# Engineering a nanobody against a DUF4160 domain-containing protein

Target, a DUF4160 domain-containing protein: MRVGAYKGYVISVFIRDEHCPPHVHVRGNGWDARFRFSFLDGDVELWDVEPERRQPPMAVLKEIRGAIMQRHYLARARRIWWEYLQTVCLENHSWDWEAREVLPGLLIQPGVYVIARARHDVVGQKTILNLVRAPGFVEIEL

Starting nanobody (both chains numbered sequentially): DVQLVESGGGLVQPGGSLRLSCAASESSFRRDAMAWYRQGPGEQRELVAVIISSGNTNYADSVKGRFTISRDNAKNMVYLLMSNLRPEDTAVYYCNRDGPTPWGQGTQVTVSS

Backbone model:
């Protein structure tokens, strides 16, 4: 599914047999790059380039990263990922109530709550966390 | 609303085993994390085991290696297999999924000679 393009490089979310973390594919001339994105913030990171020996200059990859970080591209990437893959990739994670941050693992400790389920609110541009044993849910603005 | 009904408790000697069951009134809990809690005499209710929809688990240190949480989504059931029981495991055991879900009646486990 197409997210957008940057200088002719097509940015897509693949919707078959994809696994966490959330990511997009960028197809170039003889290479494919994956960039990780997040349902927690606006960060985007280069994951890899295949094949490595055909990797474009890092300056090109940094420009592509900047294009993906644009609000409307991220919103579209998150929407496609959520609607087709039905995960925000927060399985096996916990929420630190006081620090307001996601931690890896199913943690059993004071002030930290296992994430029972998580979803993306496309209209509201939020990530919604339902927690084990907490009195309510958590909204994360994106 | 989901109603949760605990069962399988009883009186058992130290070193014994019991399997607790948690029945949910509807299938919506399939996607949720489920957990077992216990409350001993004069104690606060404590989380002892958690299982998520993918099957990953974790346990309180006091029960690791002795208790096993599992789920059967087709039957809307969650289980707690308790092995090598000790007197300190004496408690009312509860299952739950999230904070808004009301506590059930629980099931009493008593470990005594």
């Amino acid at each position: 599914m197409r997210v957008g393009a940057y200088k002719g490089y097509v940015i897509s979310v693949f919707i078959r047999d994809e696994h966490c973390p959330p990511h997009v594919h960028v197809r170039g001339n003889g290479w494919d790059a994956r960039f990780r994105f997040s349902f927690l913030d606006g960060d985007v990171e280069l994951w890899d380039v295949e094949p490595e020996r055909r990797q474009p200059p890092m300056a090109v990859l940094k420009e592509i990263r900047g294009a993906i970080m644009q609000r409307h591209y991220l919103a579209r990437a998150r929407r496609i990922w959520w609607e087709y893959l039905q995960t925000v990739c927060l399985e096996n994670h916990s929420w630190d109530w006081e620090a307001r941050e996601v931690l890896p693992g199913l943690l059993i400790q004071p002030g930290v709550y296992v994430i029972a389920r998580a979803r993306h609110d496309v209209v509201g541009q939020k990530t919604i966390l339902n927690l084990v044993r907490a009195p309510g849910f958590v909204e994360i603005e994106l | 609303d989901v109603q949760l009904v605990e069962s399988g408790g009883g009186l058992v000697q130290p070193g014994g085993s019991l399997r607790l069951s948690c029945a949910a009134s509807e299938s919506s809990f399939r996607r949720d994390a489920m957990a077992w809690y216990r409350q001993g005499p004069g104690e606060q209710r404590e989380l002892v085991a958690v299982i998520i929809s993918s099957g990953n688990t974790n346990y309180a240190d006091s029960v690791k290696g002795r208790f096993t949480i599992s789920r059967d989504n087709a039957k809307n059931m969650v289980y707690l297999l308790m092995s090598n029981l000790r007197p300190e495991d004496t408690a009312v055991y509860y299952c739950n999924r999230d904070g808004p879900t009301p506590w059930g009646q629980g099931t009493q486990v008593t470990v005594s000679s």

All structures were computed, and every effect on binding is a prediction drawn from the modelled interface rather than a measurement.

## 1. D98→T/G99→S

In the nanobody's CDR3, D98 formed a salt bridge with target R117, while G99 only grazed target L131, R133 and A134. Predicted affinity fell, and the starting nanobody remained the working design. The variant could not be placed reliably on the target. Threonine cannot preserve the charge pair, which may have mattered here.

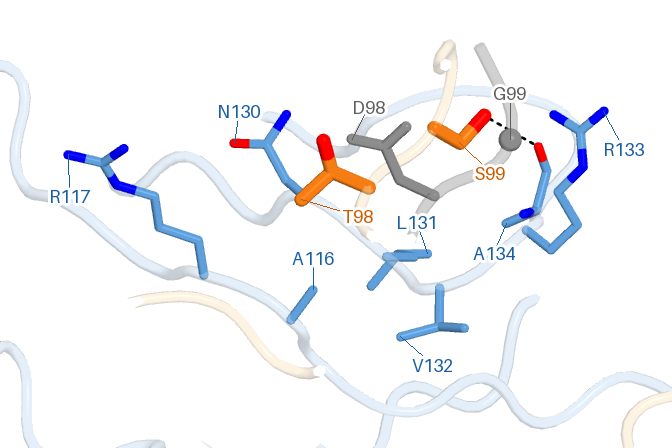
D98→T/G99→S near target R117, L131 and R133, with old side chains gray, new ones orange and target residues blue. Each close-up shows one of several predicted models, with close polar atoms joined by dashes; the discussion ignores those that don't recur across predictions.

## 2. N56→F/D98→T

N56, in CDR2, lay at the fringe of target N92 and L106, and D98 paired with target R117. The mutations were expected to reduce affinity and were dropped. No dependable binding mode emerged. Both variants so far had removed D98, suggesting that the starting interface relied on it.

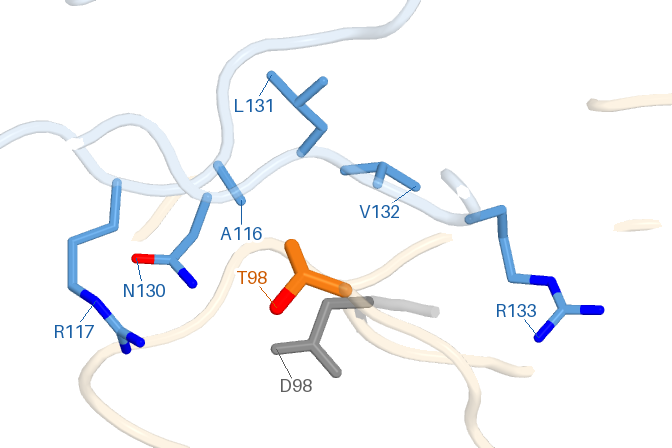
D98→T near target R117 and N130.

## 3. D32→W/I52→W

CDR1 residue D32 made a second salt bridge to target R117, and I52 in CDR2 packed against target N92 and L106. Predicted binding was sharply reduced, and neither mutation was kept. The complex was too uncertain to interpret, although lost charge and crowding by two bulky rings were both plausible causes.

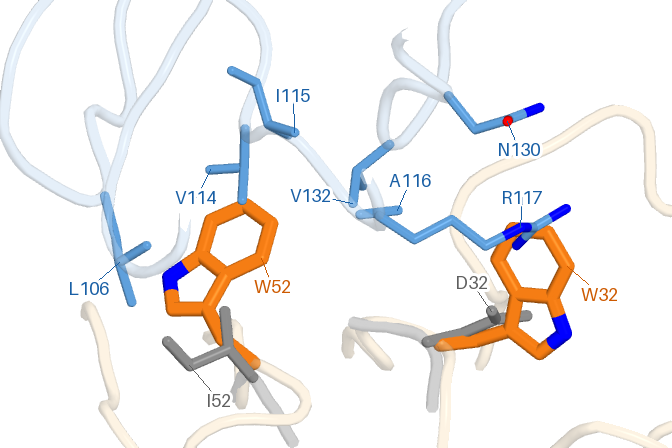
D32→W/I52→W overlaid on the earlier pose, near target L106 and R117.

## 4. D32→Q/N56→S/T57→V

D32 paired with target R117. In CDR2, N56 brushed target N92 and L106, and T57 brushed L106. Predicted affinity fell, leaving the working design as it was. The variant's placement was unresolved. Glutamine is polar but neutral, so it may have been a poor substitute opposite an arginine.

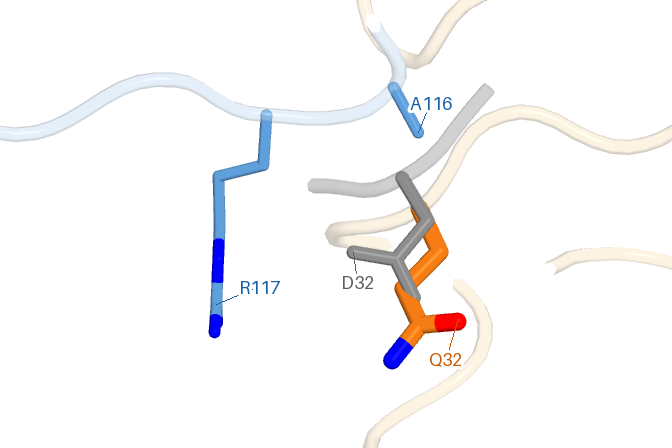
D32→Q beside target A116 and R117.

## 5. D32→S/A33→M/N56→L

Next to the D32 salt bridge, A33 packed on target A116 and shared a backbone hydrogen bond with it. N56 made only marginal contact. This combination was expected to reduce affinity greatly and was discarded. It gave no trustworthy pose. Besides the lost charge, a long methionine might have forced the two backbones apart.

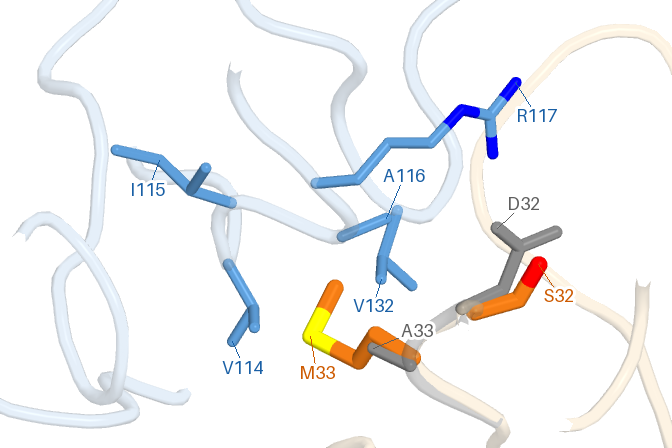
D32→S/A33→M overlaid on the earlier pose, near target A116 and R117.

## 6. A33→R/R97→Y

A33 sat against target A116, while R97 in CDR3 held a positive charge near the similarly charged target R117. Predicted affinity dropped steeply, so both original residues stayed. With no reliable complex, the cause was uncertain. Any relief from repulsion at position 97 may have been outweighed by putting a large, positive side chain at 33.

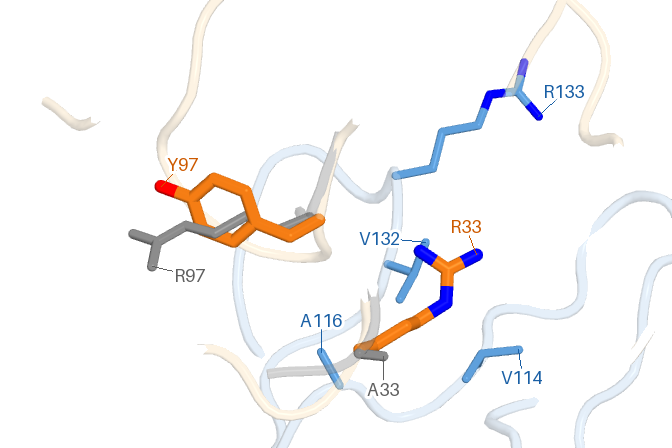
A33→R/R97→Y overlaid on the earlier pose, near target A116 and R133.

## 7. V50→I/I52→N/G99→V

In CDR2, V50 packed on target L106 and V114, and I52 on target N92 and L106. G99 skimmed target L131, R133 and A134. Predicted binding was reduced, and the variant was set aside. Its position on the target was uncertain, so no contacts could explain the loss.

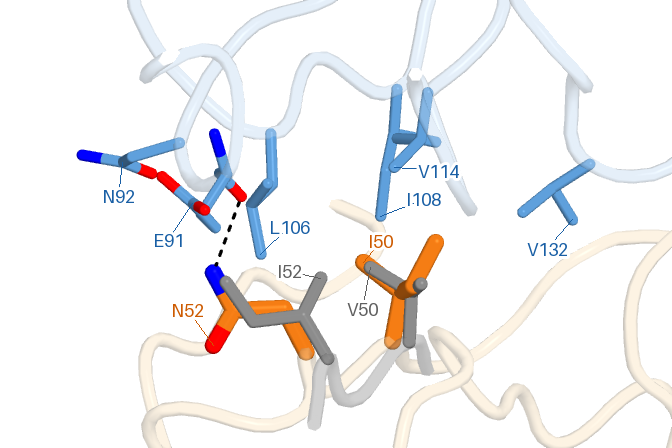
V50→I/I52→N near target N92, L106 and V114.

## 8. I52→S/G99→S

I52 rested on target N92 and L106, while G99 had little contact with target L131, R133 and A134. Predicted affinity rose substantially, and this variant became the working design.

S52 hydrogen-bonded to target N92 while still packing on L106. Nanobody S54 and N56 also gained bonds to N92, and V50 reached target I108. S99 formed a backbone-to-backbone hydrogen bond with target L131, another from its backbone to R133, and one to the backbone of A134. A smaller, polar residue probably let CDR2 settle closer while S99 secured CDR3. Neither mutation was isolated, and G99→S had brought no gain alongside D98→T in variant 1.

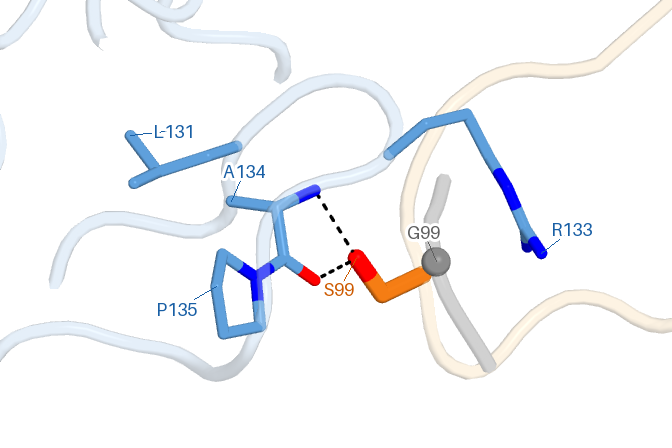
G99→S beside target L131, R133 and A134.

## 9. S52→Y/S54→M/N56→S

All three CDR2 residues hydrogen-bonded to target N92, and S52 also packed on target L106. Predicted binding was greatly reduced, so the working design stood. No convincing pose was found. Tyrosine may have been too large for position 52, and methionine could not replace the hydroxyl at 54.

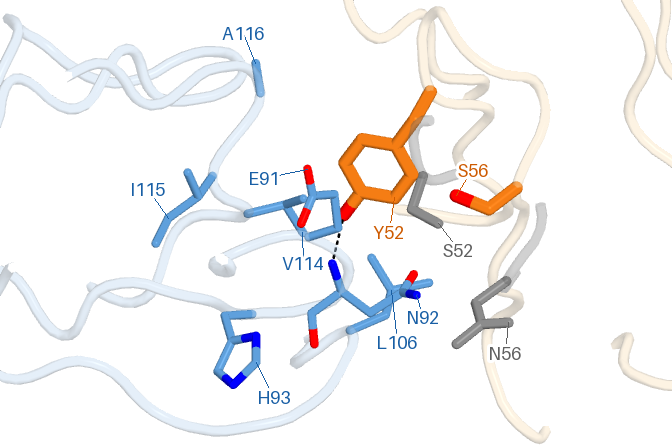
S52→Y/N56→S near target E91, N92 and L106.

## 10. N56→F/D98→T

In the working design, N56 bonded to and packed on target N92. D98 paired with target R117 and bonded through its backbone to target R133. Predicted binding was essentially unchanged, and the mutations were not adopted.

F56 packed on target N92 and L106, and T98 on target A116 and N130. The D98 salt bridge disappeared, as did the bonds from S52 and S54 to N92, so new packing apparently offset lost polar contacts. The same pair had lowered predicted affinity in variant 2, suggesting that S52 and S99 made the interface less dependent on D98.

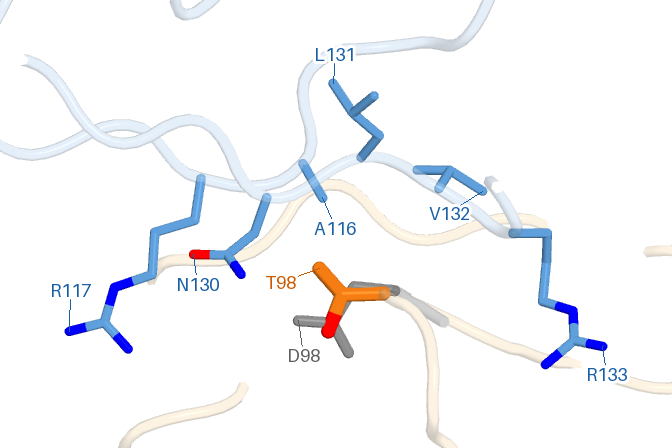
D98→T near target A116, R117 and N130.

## 11. D32→Q/T101→L

D32 formed its salt bridge with target R117, and the backbone of nanobody T101, in CDR3, bonded to target R133. Predicted affinity fell, and neither mutation was retained. The nanobody adopted a different pose, with Q32 grazing target E45 and E101, and L101 grazing target R36. D32 may have helped fix the original orientation, though the second mutation could also have contributed.

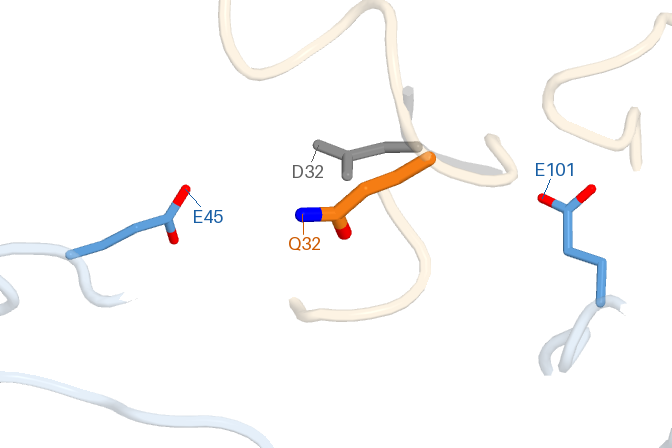
D32→Q near target E45 and E101, with the earlier nanobody overlaid on the variant's pose.

## 12. S52→Y/S53→N/R97→W

S52 contacted target N92 and L106, neighboring S53 lightly touched target E91, and R97 lay near target R117. The variant was expected to reduce affinity markedly and was dropped. Its binding mode was unresolved. This third large predicted loss with an aromatic residue at 52 suggested limited room there, although other mutations always accompanied it.

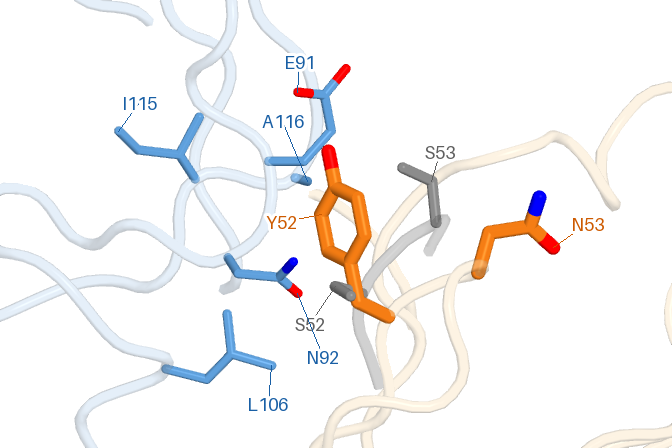
S52→Y/S53→N near target E91, N92 and L106.

## 13. R30→S/S53→Y/N56→F

R30, in CDR1, had no persistent target contact. S53 grazed target E91, and N56 bonded to and packed on target N92. Together, the mutations were expected to enhance affinity, and all three entered the working design.

S30 still made no steady contact, while F56 packed on target N92 and L106. S52 and S54 gave up their bonds to N92, and S52 left L106. Instead, S52 and the backbones of Y53 and S54 hydrogen-bonded to target E91. A carboxylate can accept several such bonds, so this cluster and the phenylalanine packing plausibly explained the gain, though no single mutation could be credited.

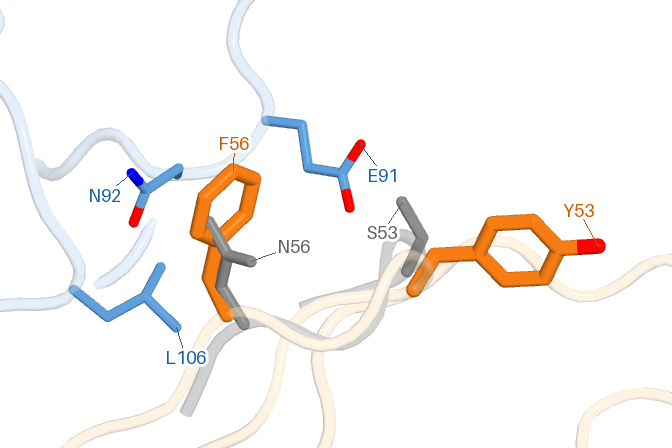
S53→Y/N56→F beside target E91, N92 and L106.

## 14. A33→F/F56→L/N58→Y

A33 lay against target A116, and F56 against target N92 and L106. N58, in CDR2, bonded to the backbone of L106 and packed on L106 and target I108. Predicted affinity fell sharply, and the working design was retained. The variant could not be positioned with confidence. As in variants 5 and 6, a larger residue at 33 may have obstructed the backbone pairing.

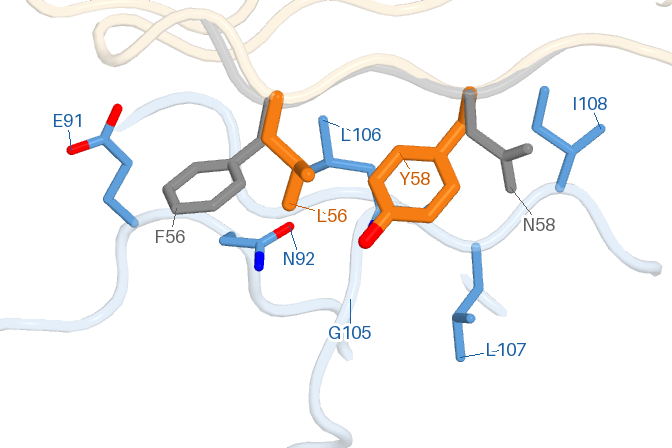
F56→L/N58→Y overlaid on the earlier pose, near target N92, L106 and I108.

## 15. F56→W/N58→D

F56 and N58 both packed on target L106, whose backbone also bonded to N58. Predicted binding was much reduced, and both mutations were rejected. No reliable structure showed why. Aspartate lacks asparagine's amide hydrogen-bond donor and would bring charge to a hydrophobic patch, while tryptophan might have been too bulky.

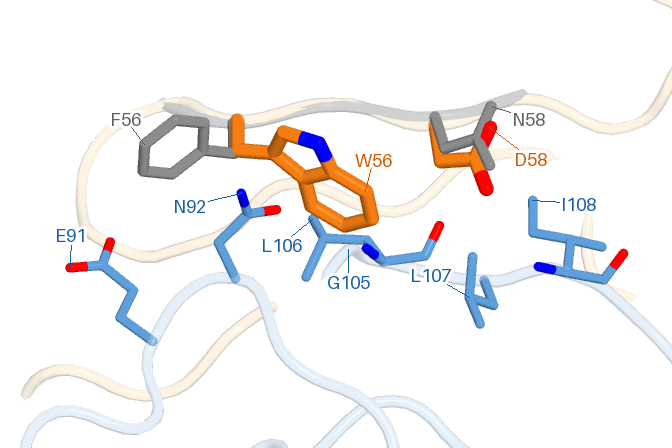
F56→W/N58→D overlaid on the earlier pose, near target N92, L106 and I108.

## 16. S52→T/D98→E

S52 bonded to and packed on target E91, and D98 paired with target R117. Predicted affinity stayed about level, and the working design was not replaced.

T52 kept the E91 contacts and added packing on target L106. E98 kept the salt bridge and reached target N130. However, V50 lost target I108, and S99 lost its bond to target R133. Preserving the hydroxyl and the negative charge probably made these mutations tolerable.

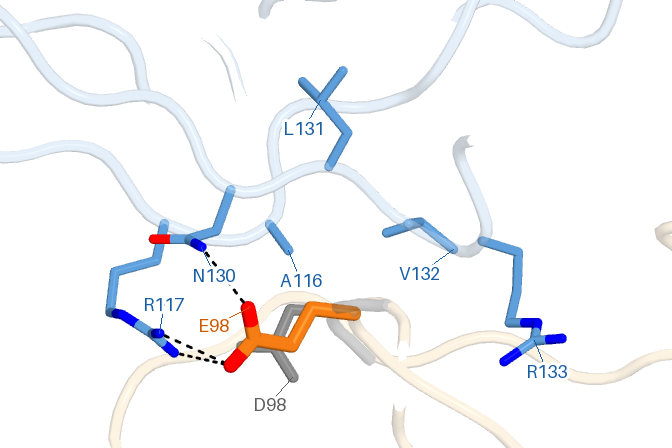
D98→E near target R117 and N130.

## 17. V50→A/Y59→W/N96→R

V50 packed on target L106, I108 and V114, while Y59 in CDR2 only brushed I108. N96, in CDR3, rested on target R133. A large fall in predicted affinity ruled the variant out. Its pose was uncertain, but alanine would cover less of the hydrophobic patch, and R96 might have repelled R133.

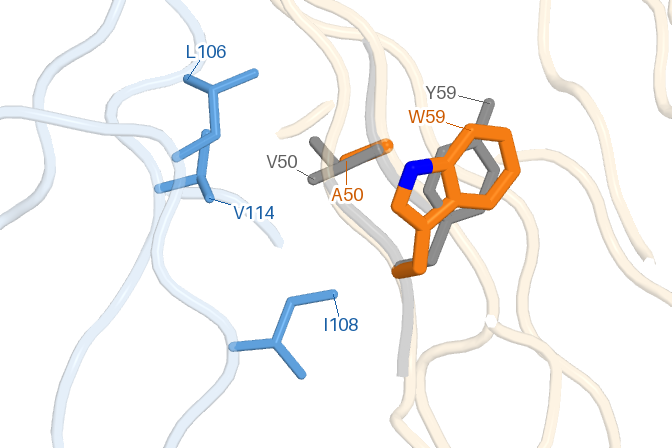
V50→A/Y59→W overlaid on the earlier pose, near target L106, I108 and V114.

## 18. S52→I/F56→N

These mutations restored two starting residues where S52 bonded to target E91 and F56 packed on target N92 and L106. Predicted binding was strongly reduced, and the reversions were not kept.

I52 packed on L106 and N56 bonded to N92, but positions 52, 53 and 54 all lost their hydrogen bonds to E91. The cluster thus appeared to depend on the residue at 52, at 56, or both.

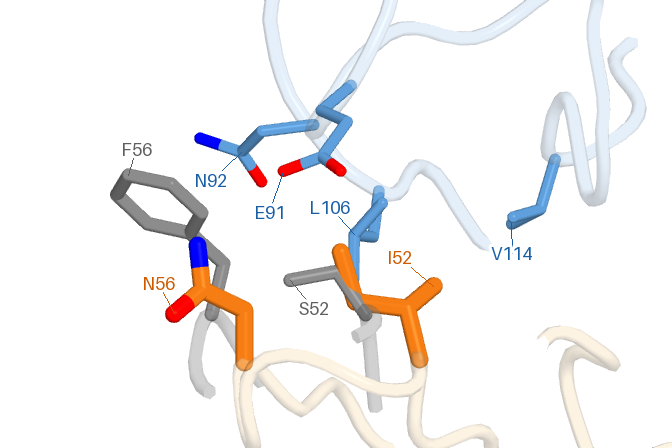
S52→I/F56→N near target E91, N92 and L106.

## What the target wants from a binder

The best design was variant 13, carrying R30→S/I52→S/S53→Y/N56→F/G99→S. Its predicted affinity was far above that of the start, although confidence in its modelled interface was only moderate.

Final nanobody: DVQLVESGGGLVQPGGSLRLSCAASESSFSRDAMAWYRQGPGEQRELVAVISYSGFTNYADSVKGRFTISRDNAKNMVYLLMSNLRPEDTAVYYCNRDSPTPWGQGTQVTVSS

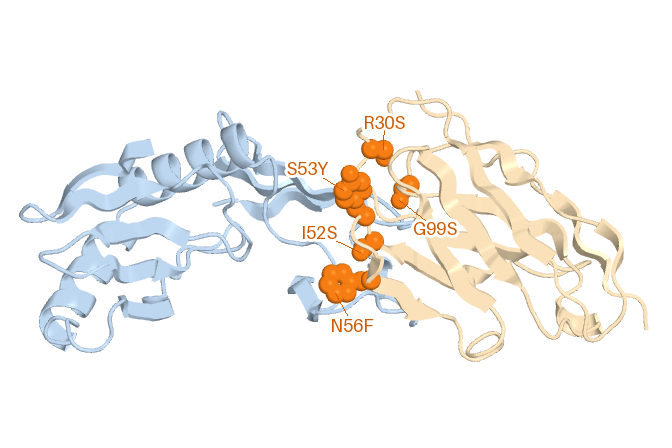
The final complex, with the target pale blue, the nanobody pale orange and side chains that differ from the start as orange spheres.

The predictions favored a small hydroxyl residue, serine or threonine, at nanobody position 52, joining the backbone of Y53 and S54 in bonding to target E91. Nearby, target L106, I108 and V114 formed a hydrophobic patch covered by nanobody L47, V50 and F56, with neutral N58 bonding to the L106 backbone.

Target R117 favored acidic partners. Every variant lacking D32 had lower predicted affinity, whereas position 98 tolerated glutamate and, in one background, threonine. Small residues suited the close backbone contacts of A33 with target A116 and of S99 with target L131 and A134. Nanobody Y37, N96 and W103 packed around target R133.

The predictions argued against enlarging A33, placing an aromatic residue at 52, neutralizing D32 or replacing N58 with tyrosine or aspartate. Because every variant combined mutations, these preferences remained inferences.